The target is a peptidase A2 domain-containing protein from Halanaerobiaceae.

Target sequence: MTFKIQIKDNLPFVQMKVQYKDKEKMLKNVLVDTGSASSILKGELVREIGIKPEPEDILGSVRGVGGSEFVYIKRVDLLSIGDIIVDDFKIDVGEMDYGFDIDAIIGMDFLQKTGAIIDLHNCSISR

Starting binder sequence: RRVRLSRRERRALERAVREQRREAERRGRPVYLLVVDEEGDWFVVPIAADGSFDVDVPADGKWTFWVFIPVER

Structure prediction before any mutation:
């Protein structure tokens, strides 16, 4: 099954569901970014489903083109883009205050693990 | 929302941070202070080489903190 990619400012966006323990949230503005090694969730949004820093979490810094930011690493129960699903996934959580509307970035860790196929000509993603 | 600590509160936090830092110093530098409120909002404050730091804390509710050395991602 194929799912639509929305092009915003010439960048590819999808919607993604996150499940953590007994709660879930739909993230609407998720950037698909093959140039990112790892995936990251916007902490402000996922706080609603109980994702927050805890003493046992690993904290790190991520360097991007806009500078460095701190992240903590969480294991979420499920991520899905339509029927493209991964369970028990380690993901970074950060402030992601970049000055534009973004809820998460899905990088190579998700894309390689799921075997996602990105069709930029038809603006679709599938497995 | 954050507020300045009173002088007494600041000294107590500084003592607690020093105790945690002593345990963490085997792992290297730099050292940072993570502050988390009960709703899960969080922020990071650098700890200077002399152990000093400047922090305003969550105004209401409970908050916690711990010292960490970030892993490069």

All structures and binding effects described here are computed predictions, not measurements.

## Step 1: W66R

Binder W66, on strand 3, rests against target P53, E54 and P55. Compared with the starting design, W66R produces tighter predicted binding and becomes the baseline. The arginine contacts target L59 and hydrogen-bonds to the backbone of P55 and D57, suggesting that this loop is better served by a long hydrogen-bond donor than by an aromatic face.

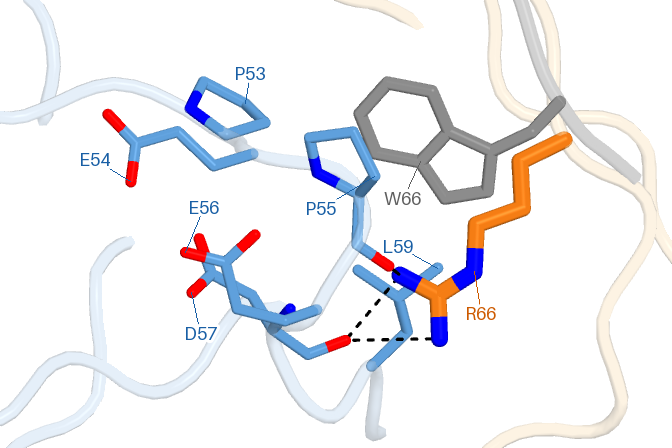
W66R, with the old side chain in gray, the new in orange, and target residues P53 to D57 and L59 in blue. Only one of the repeated predictions is pictured each time, with dashes for its possible hydrogen bonds; a bond that most other predictions lack is treated as absent in the text.

## Step 2: R29K, L34F

Binder loop residue R29 has no stable target contact, while L34 on strand 1 meets target L59. The swaps may render the binder more potent in the model, and both are kept. F34 reaches target P53 as well as L59, and binder E38 and R73 gain contacts with target K52 and D92, respectively. The larger ring plausibly covers more nonpolar surface, although its effect is not isolated.

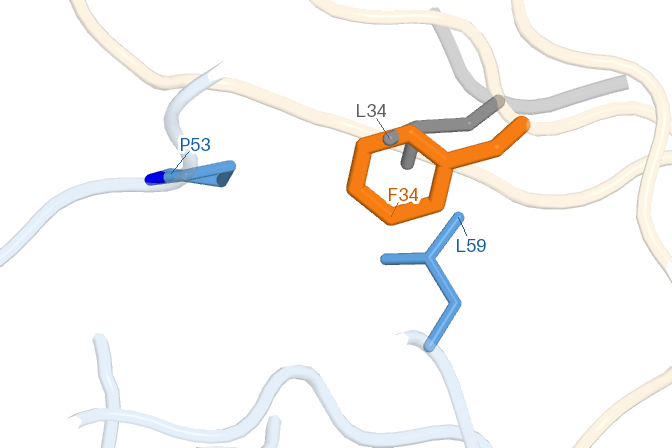
L34F beside target P53 and L59.

## Step 3: F34L, E38D, R66F

Binder F34 covers target P53 and L59, loop residue E38 makes a backbone hydrogen bond with target K52, and R66 bonds to the target's P55–D57 loop. With these swaps applied, predicted binding is greatly reduced, and the baseline stands. No reliable complex emerges. Phenylalanine cannot supply arginine's hydrogen bonds, which is one possible cause.

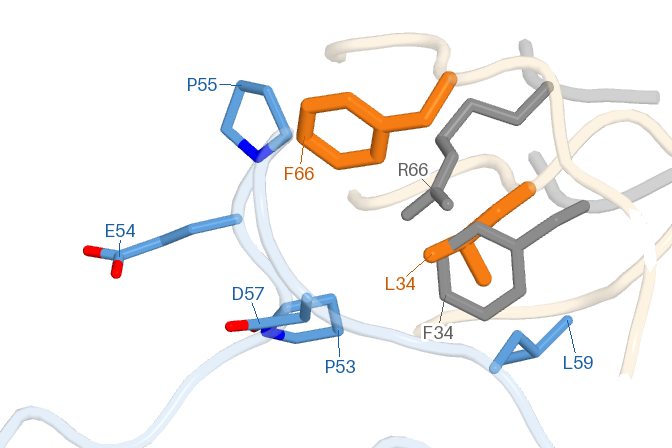
R66F and F34L near target P53, P55, D57 and L59.

## Step 4: Y32F, E39W, V44L

Binder Y32 and V44, on strands 1 and 2, touch target F70, and loop residue E39 has a backbone hydrogen bond with target R47. Modelling suggests much poorer binding, so the swaps are dropped. The binder's placement is uncertain, leaving no contacts to explain the loss.

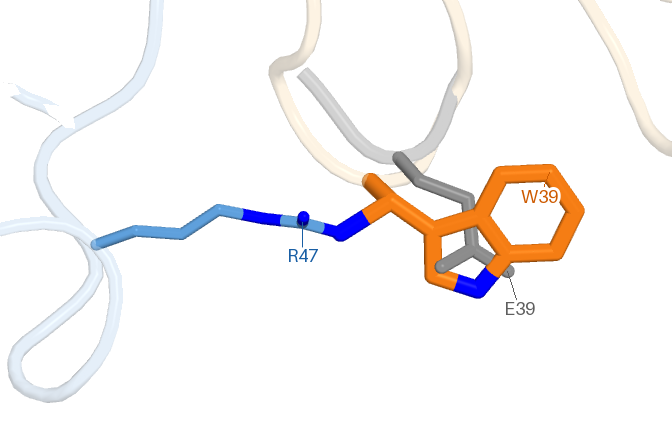
E39W near target R47.

## Step 5: D41N

Binder D41, on strand 2, forms a salt bridge with target R47. D41N produces predicted binding roughly equivalent to that of the baseline, which is retained. Asparagine still hydrogen-bonds to R47, so the charge appears dispensable.

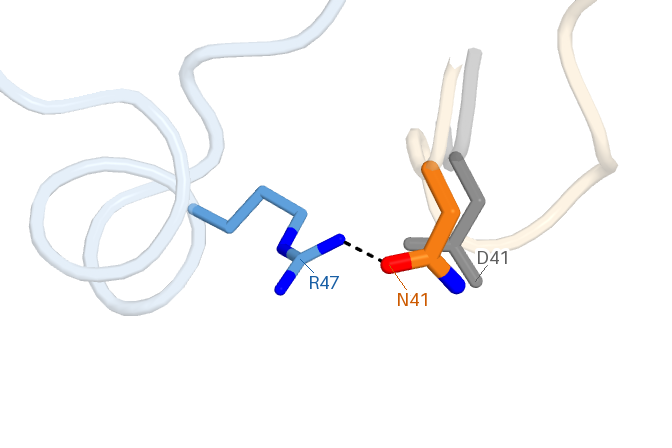
D41N beside target R47.

## Step 6: F34Y, R66Y, F68L

Binder F34, R66 and F68 all meet target L59, and F68, on strand 3, also touches target F70. The swaps are predicted to render the binder far less potent and are discarded. The complex cannot be modelled reliably, though disturbing three neighbours of L59 at once may be responsible.

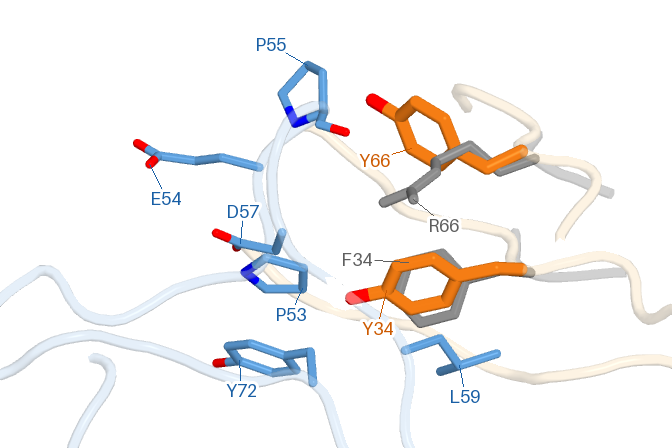
R66Y and F34Y near target P53, P55, D57 and L59.

## Step 7: P70D

P70, in the binder's C-terminal tail, lies against target G60 and F70. With P70D applied, binding is expected to be reduced, and proline stays. Aspartate hydrogen-bonds to target S61, and binder E72 gains a salt bridge with target R63. However, binder V71 loses its contact with target I58 and its backbone bond to L59. Proline's rigid ring probably helps align the tail with the target strand.

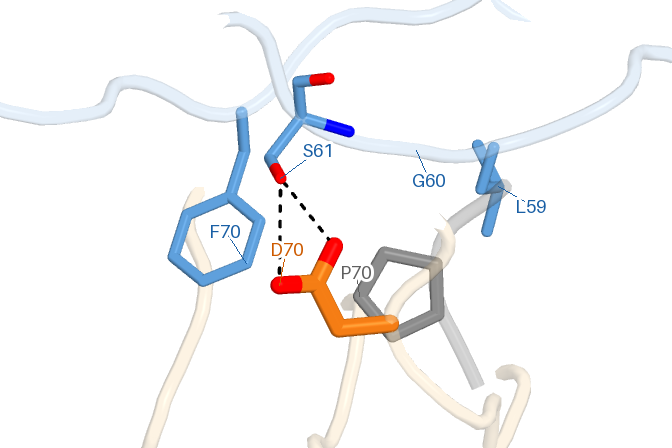
P70D among target L59, G60, S61 and F70.

## Step 8: R66Y, I69W, P70W

Binder R66 bonds to the target loop, while in the tail I69 grazes target L59 and P70 meets target G60 and F70. Modelling suggests far poorer binding, and the baseline holds. No dependable arrangement is found, so crowding by two tryptophans and loss of the arginine remain conjectural causes.

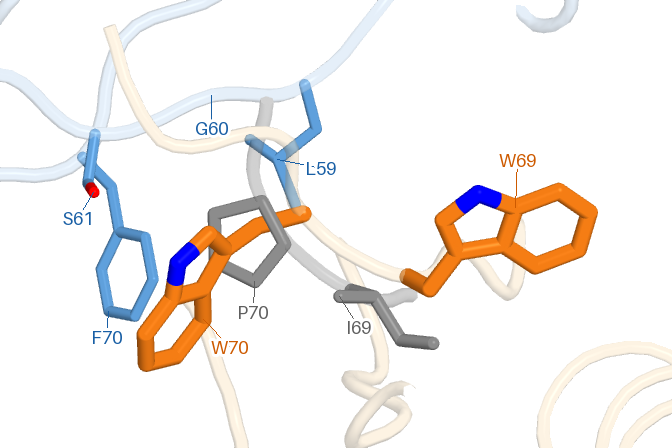
P70W and I69W near target L59, G60, S61 and F70.

## Step 9: Q20K, F34L, D41A

Binder Q20, on helix 1, has no persistent target contact, F34 covers target P53 and L59, and D41 pairs with target R47. Together the swaps produce tighter predicted binding and form the new baseline. L34 keeps only L59, A41 scarcely reaches R47, and the E38 and R73 contacts gained in step 2 disappear, while binder R66 settles against target P55. These changes do not readily explain the gain, but the R47 salt bridge again looks unnecessary.

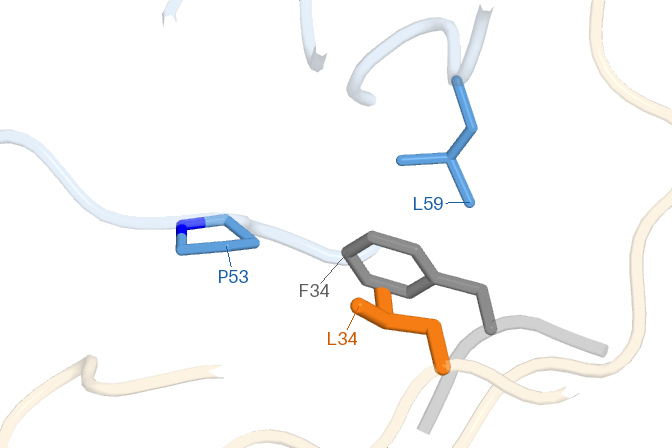
F34L beside target P53 and L59.

## Step 10: E39D, R66Q, I69V

Binder E39 and I69 only brush target R47 and L59, respectively, whereas R66 bonds to the backbone of target P55 and D57. The swaps may leave the binder less potent, according to the model, and are not kept. D39 and V69 remain marginal, and Q66 touches L59 without either hydrogen bond. Glutamine, shorter and neutral, seems a poor substitute.

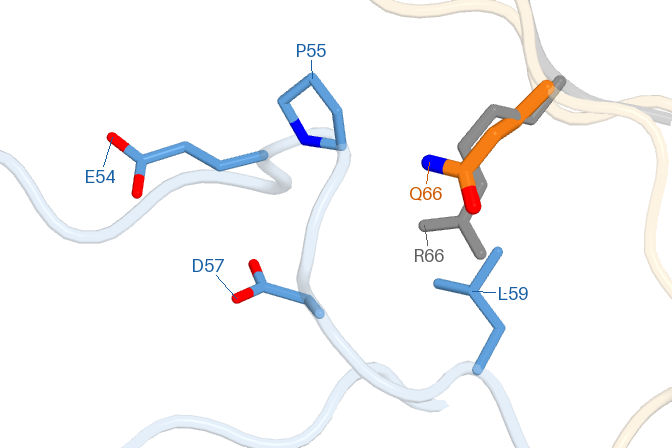
R66Q near target E54, P55, D57 and L59.

## Step 11: L13I, L34F, E39D

Binder L13, on helix 1, has no lasting target contact, L34 meets target L59, and E39 grazes target R47. With these swaps applied, predicted binding is enhanced, and all three enter the baseline. F34 regains target P53, D39 lightly touches target R47 and K52, and I13 stays uninvolved. Binder R66 no longer leans on target P55 but keeps its hydrogen bonds. Covering P53 may help, although step 9 shows that leucine can also serve at position 34.

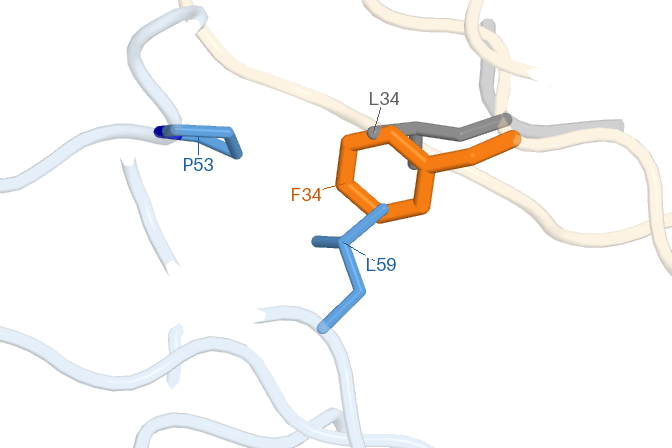
L34F with target P53 and L59.

## Step 12: V44M, R66L, F68V

Binder V44 touches target F70, R66 bonds to the target loop, and F68 spans target L59 and F70. Modelling suggests much poorer binding, and the swaps are rejected. M44 retains F70, but L66 merely rests on target P55 and V68 has no stable contact. The lost hydrogen bonds and lost aromatic bulk could both contribute.

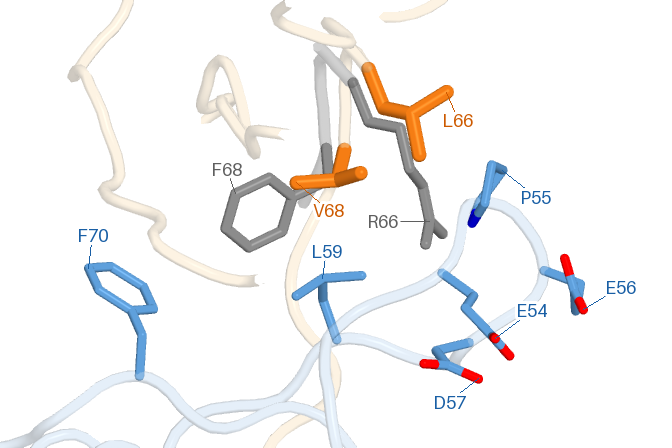
R66L and F68V near target P55, D57, L59 and F70.

## Step 13: R73W

The binder's terminal R73 shares a backbone hydrogen bond with target S61, contacts S61, V62 and I73, and forms a salt bridge with D92. R73W produces looser predicted binding than the baseline, so arginine remains. Tryptophan preserves the backbone bond and the V62 and I73 contacts but offers D92 only a hydrogen bond, implying that positive charge matters here.

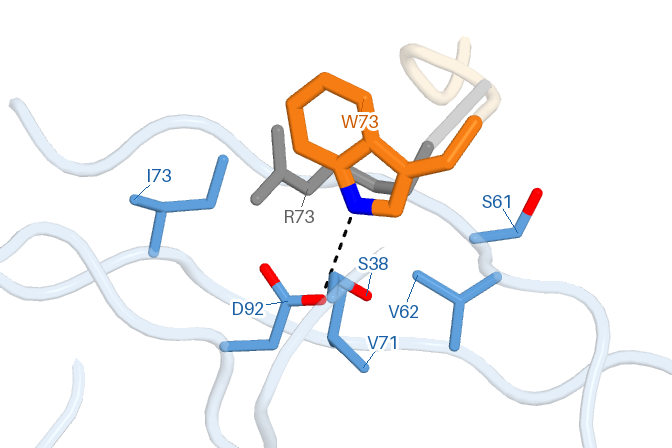
R73W among target S61, V62, I73 and D92.

## Step 14: K20Q, K29R, R66W

These swaps restore three starting residues. Binder K20 and K29 lack stable target contacts, while R66 bonds to target P55 and D57. The reversions are predicted to render the binder far less potent and are dropped. W66 lies against target P53, E54, P55 and L59 without those bonds, and Q20 and R29 stay uninvolved. Taken with step 1, this points to position 66 as the likely cause.

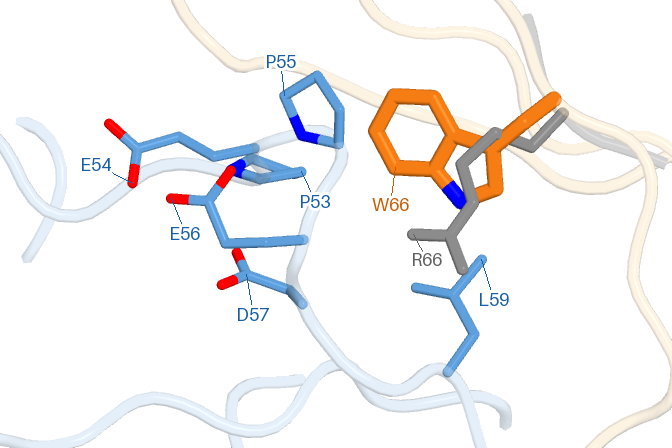
R66W beside target P53 to D57 and L59.

## Step 15: Y32L, R66N, E72Q

Binder Y32 touches target F70, R66 holds the target loop, and tail residue E72 pairs with target R63 in this baseline. With the swaps applied, computed binding is sharply reduced, and none is retained. The bound geometry is uncertain, but an aromatic ring and two interacting charges have been removed together.

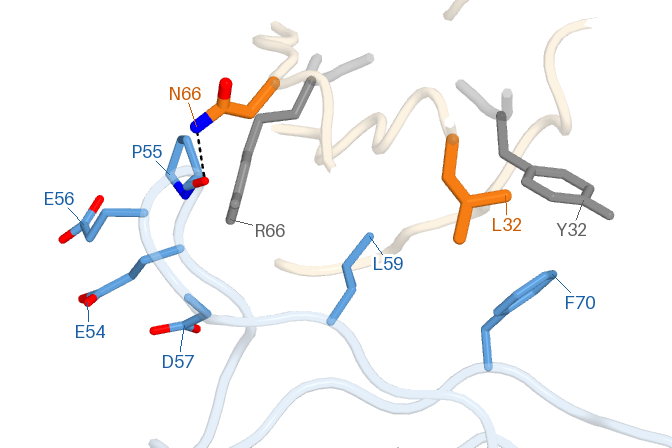
R66N and Y32L near target P55, D57, L59 and F70.

## Step 16: F68D, V71I, R73E

Binder F68 spans target L59 and F70, V71 touches target I58 and pairs with the backbone of L59 and S61, and R73 bridges to target D92. Modelling suggests far poorer binding, leaving the baseline unchanged. I71 keeps valine's contacts, but D68 loses F70, E73 sits near the like-charged D92, and binder F34 and W42 shift partners. Repulsion and a charge on a nonpolar patch are both plausible penalties.

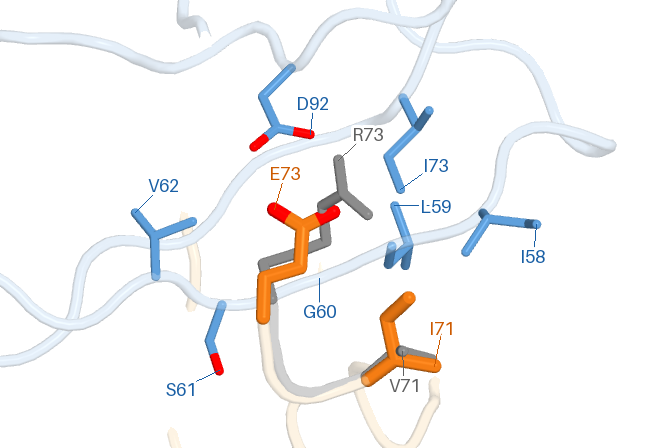
R73E and V71I near target I58, L59, S61 and D92.

## Step 17: W42V, R66Y, I69H

Binder W42, on strand 2, contacts target P53, F70, Y72 and G94, while R66 bonds to the target loop and I69 skims target L59. The swaps produce much looser predicted binding and are set aside. No trustworthy placement results, though valine is unlikely to fill the space tryptophan occupied.

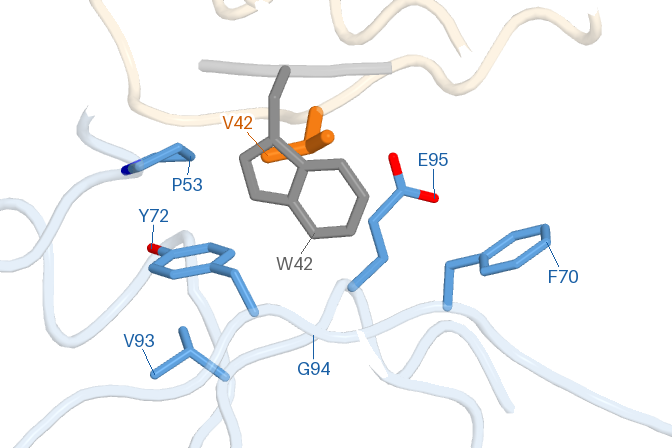
W42V among target P53, F70, Y72 and G94.

## Step 18: V44M, R66Y, R73H

Binder V44 meets target F70, and R66 and R73 engage the target's P55–D57 loop and D92, respectively. The swaps are expected to render the binder far less potent, and the baseline stays. The model settles on no clear complex, perhaps because both arginines are gone.

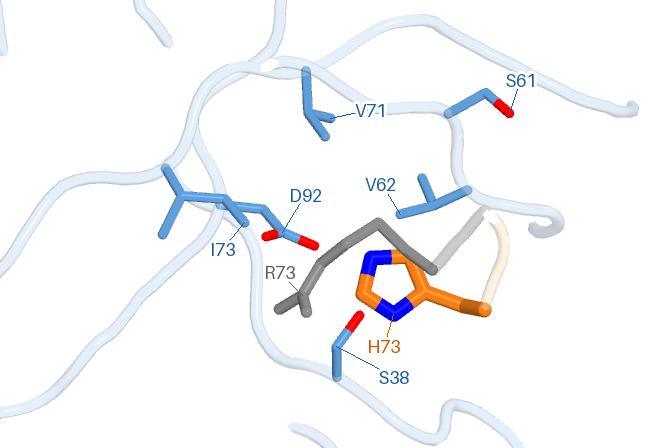
R73H near target S61, V62, I73 and D92.

## Step 19: V71Y, E72Y

Binder V71 touches target I58 and bonds to the backbone of L59 and S61, while E72 pairs with target R63. With both tyrosines in place, predicted binding is roughly maintained, and the baseline is kept. Y71 preserves valine's interactions, probably because they rely largely on the main chain. Y72 trades the salt bridge for contact with target S61. Binder P70 also gains S61, while R73 no longer rests against target S61 and I73, so gains and losses may cancel.

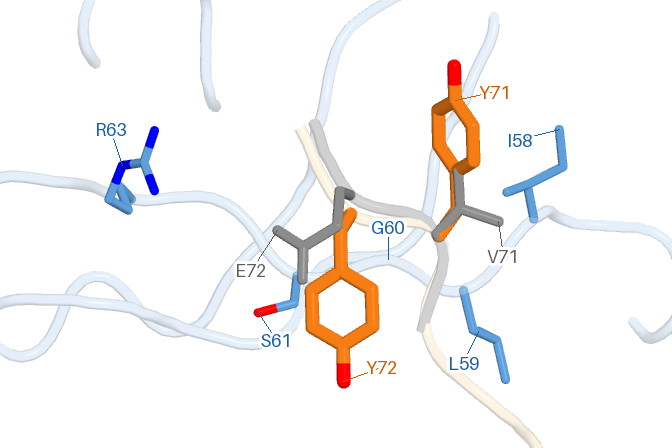
V71Y and E72Y along target I58 to S61 and R63.

## The resulting design

The best design is the baseline from step 11, carrying L13I, Q20K, R29K, L34F, E39D, D41A and W66R. It is predicted to bind far better than the start, through a confidently modelled interface.

Final binder sequence: RRVRLSRRERRAIERAVREKRREAERRGKPVYLFVVDEDGAWFVVPIAADGSFDVDVPADGKWTFRVFIPVER

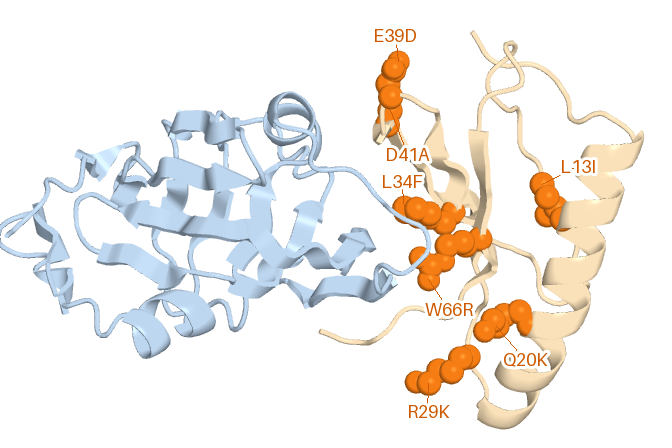
The final complex, with the target in pale blue, the binder in pale orange, and side chains that differ from the start as orange spheres.

The predictions favor a nonpolar, largely aromatic sheet face over target P53, L59 and F70, supplied by binder Y32, F34, V36, W42, V44 and F68, with leucine also workable at 34. Two binder arginines flank this face, each supported by a single-swap comparison: R66 donates hydrogen bonds to the backbone of target P55 and D57, and R73 pairs with target D92. Proline is favored at binder position 70, apparently helping the tail pair with the backbone of target L59 and S61. Binder positions 41, 71 and 72 seem more tolerant, and the salt bridges to target R47 and R63 appear optional.

The predictions disfavor replacing either arginine or placing aspartate at binder position 70. On the less direct evidence of combined swaps, they also disfavor shrinking binder W42 or F68 and introducing acidic side chains at 68 or 73.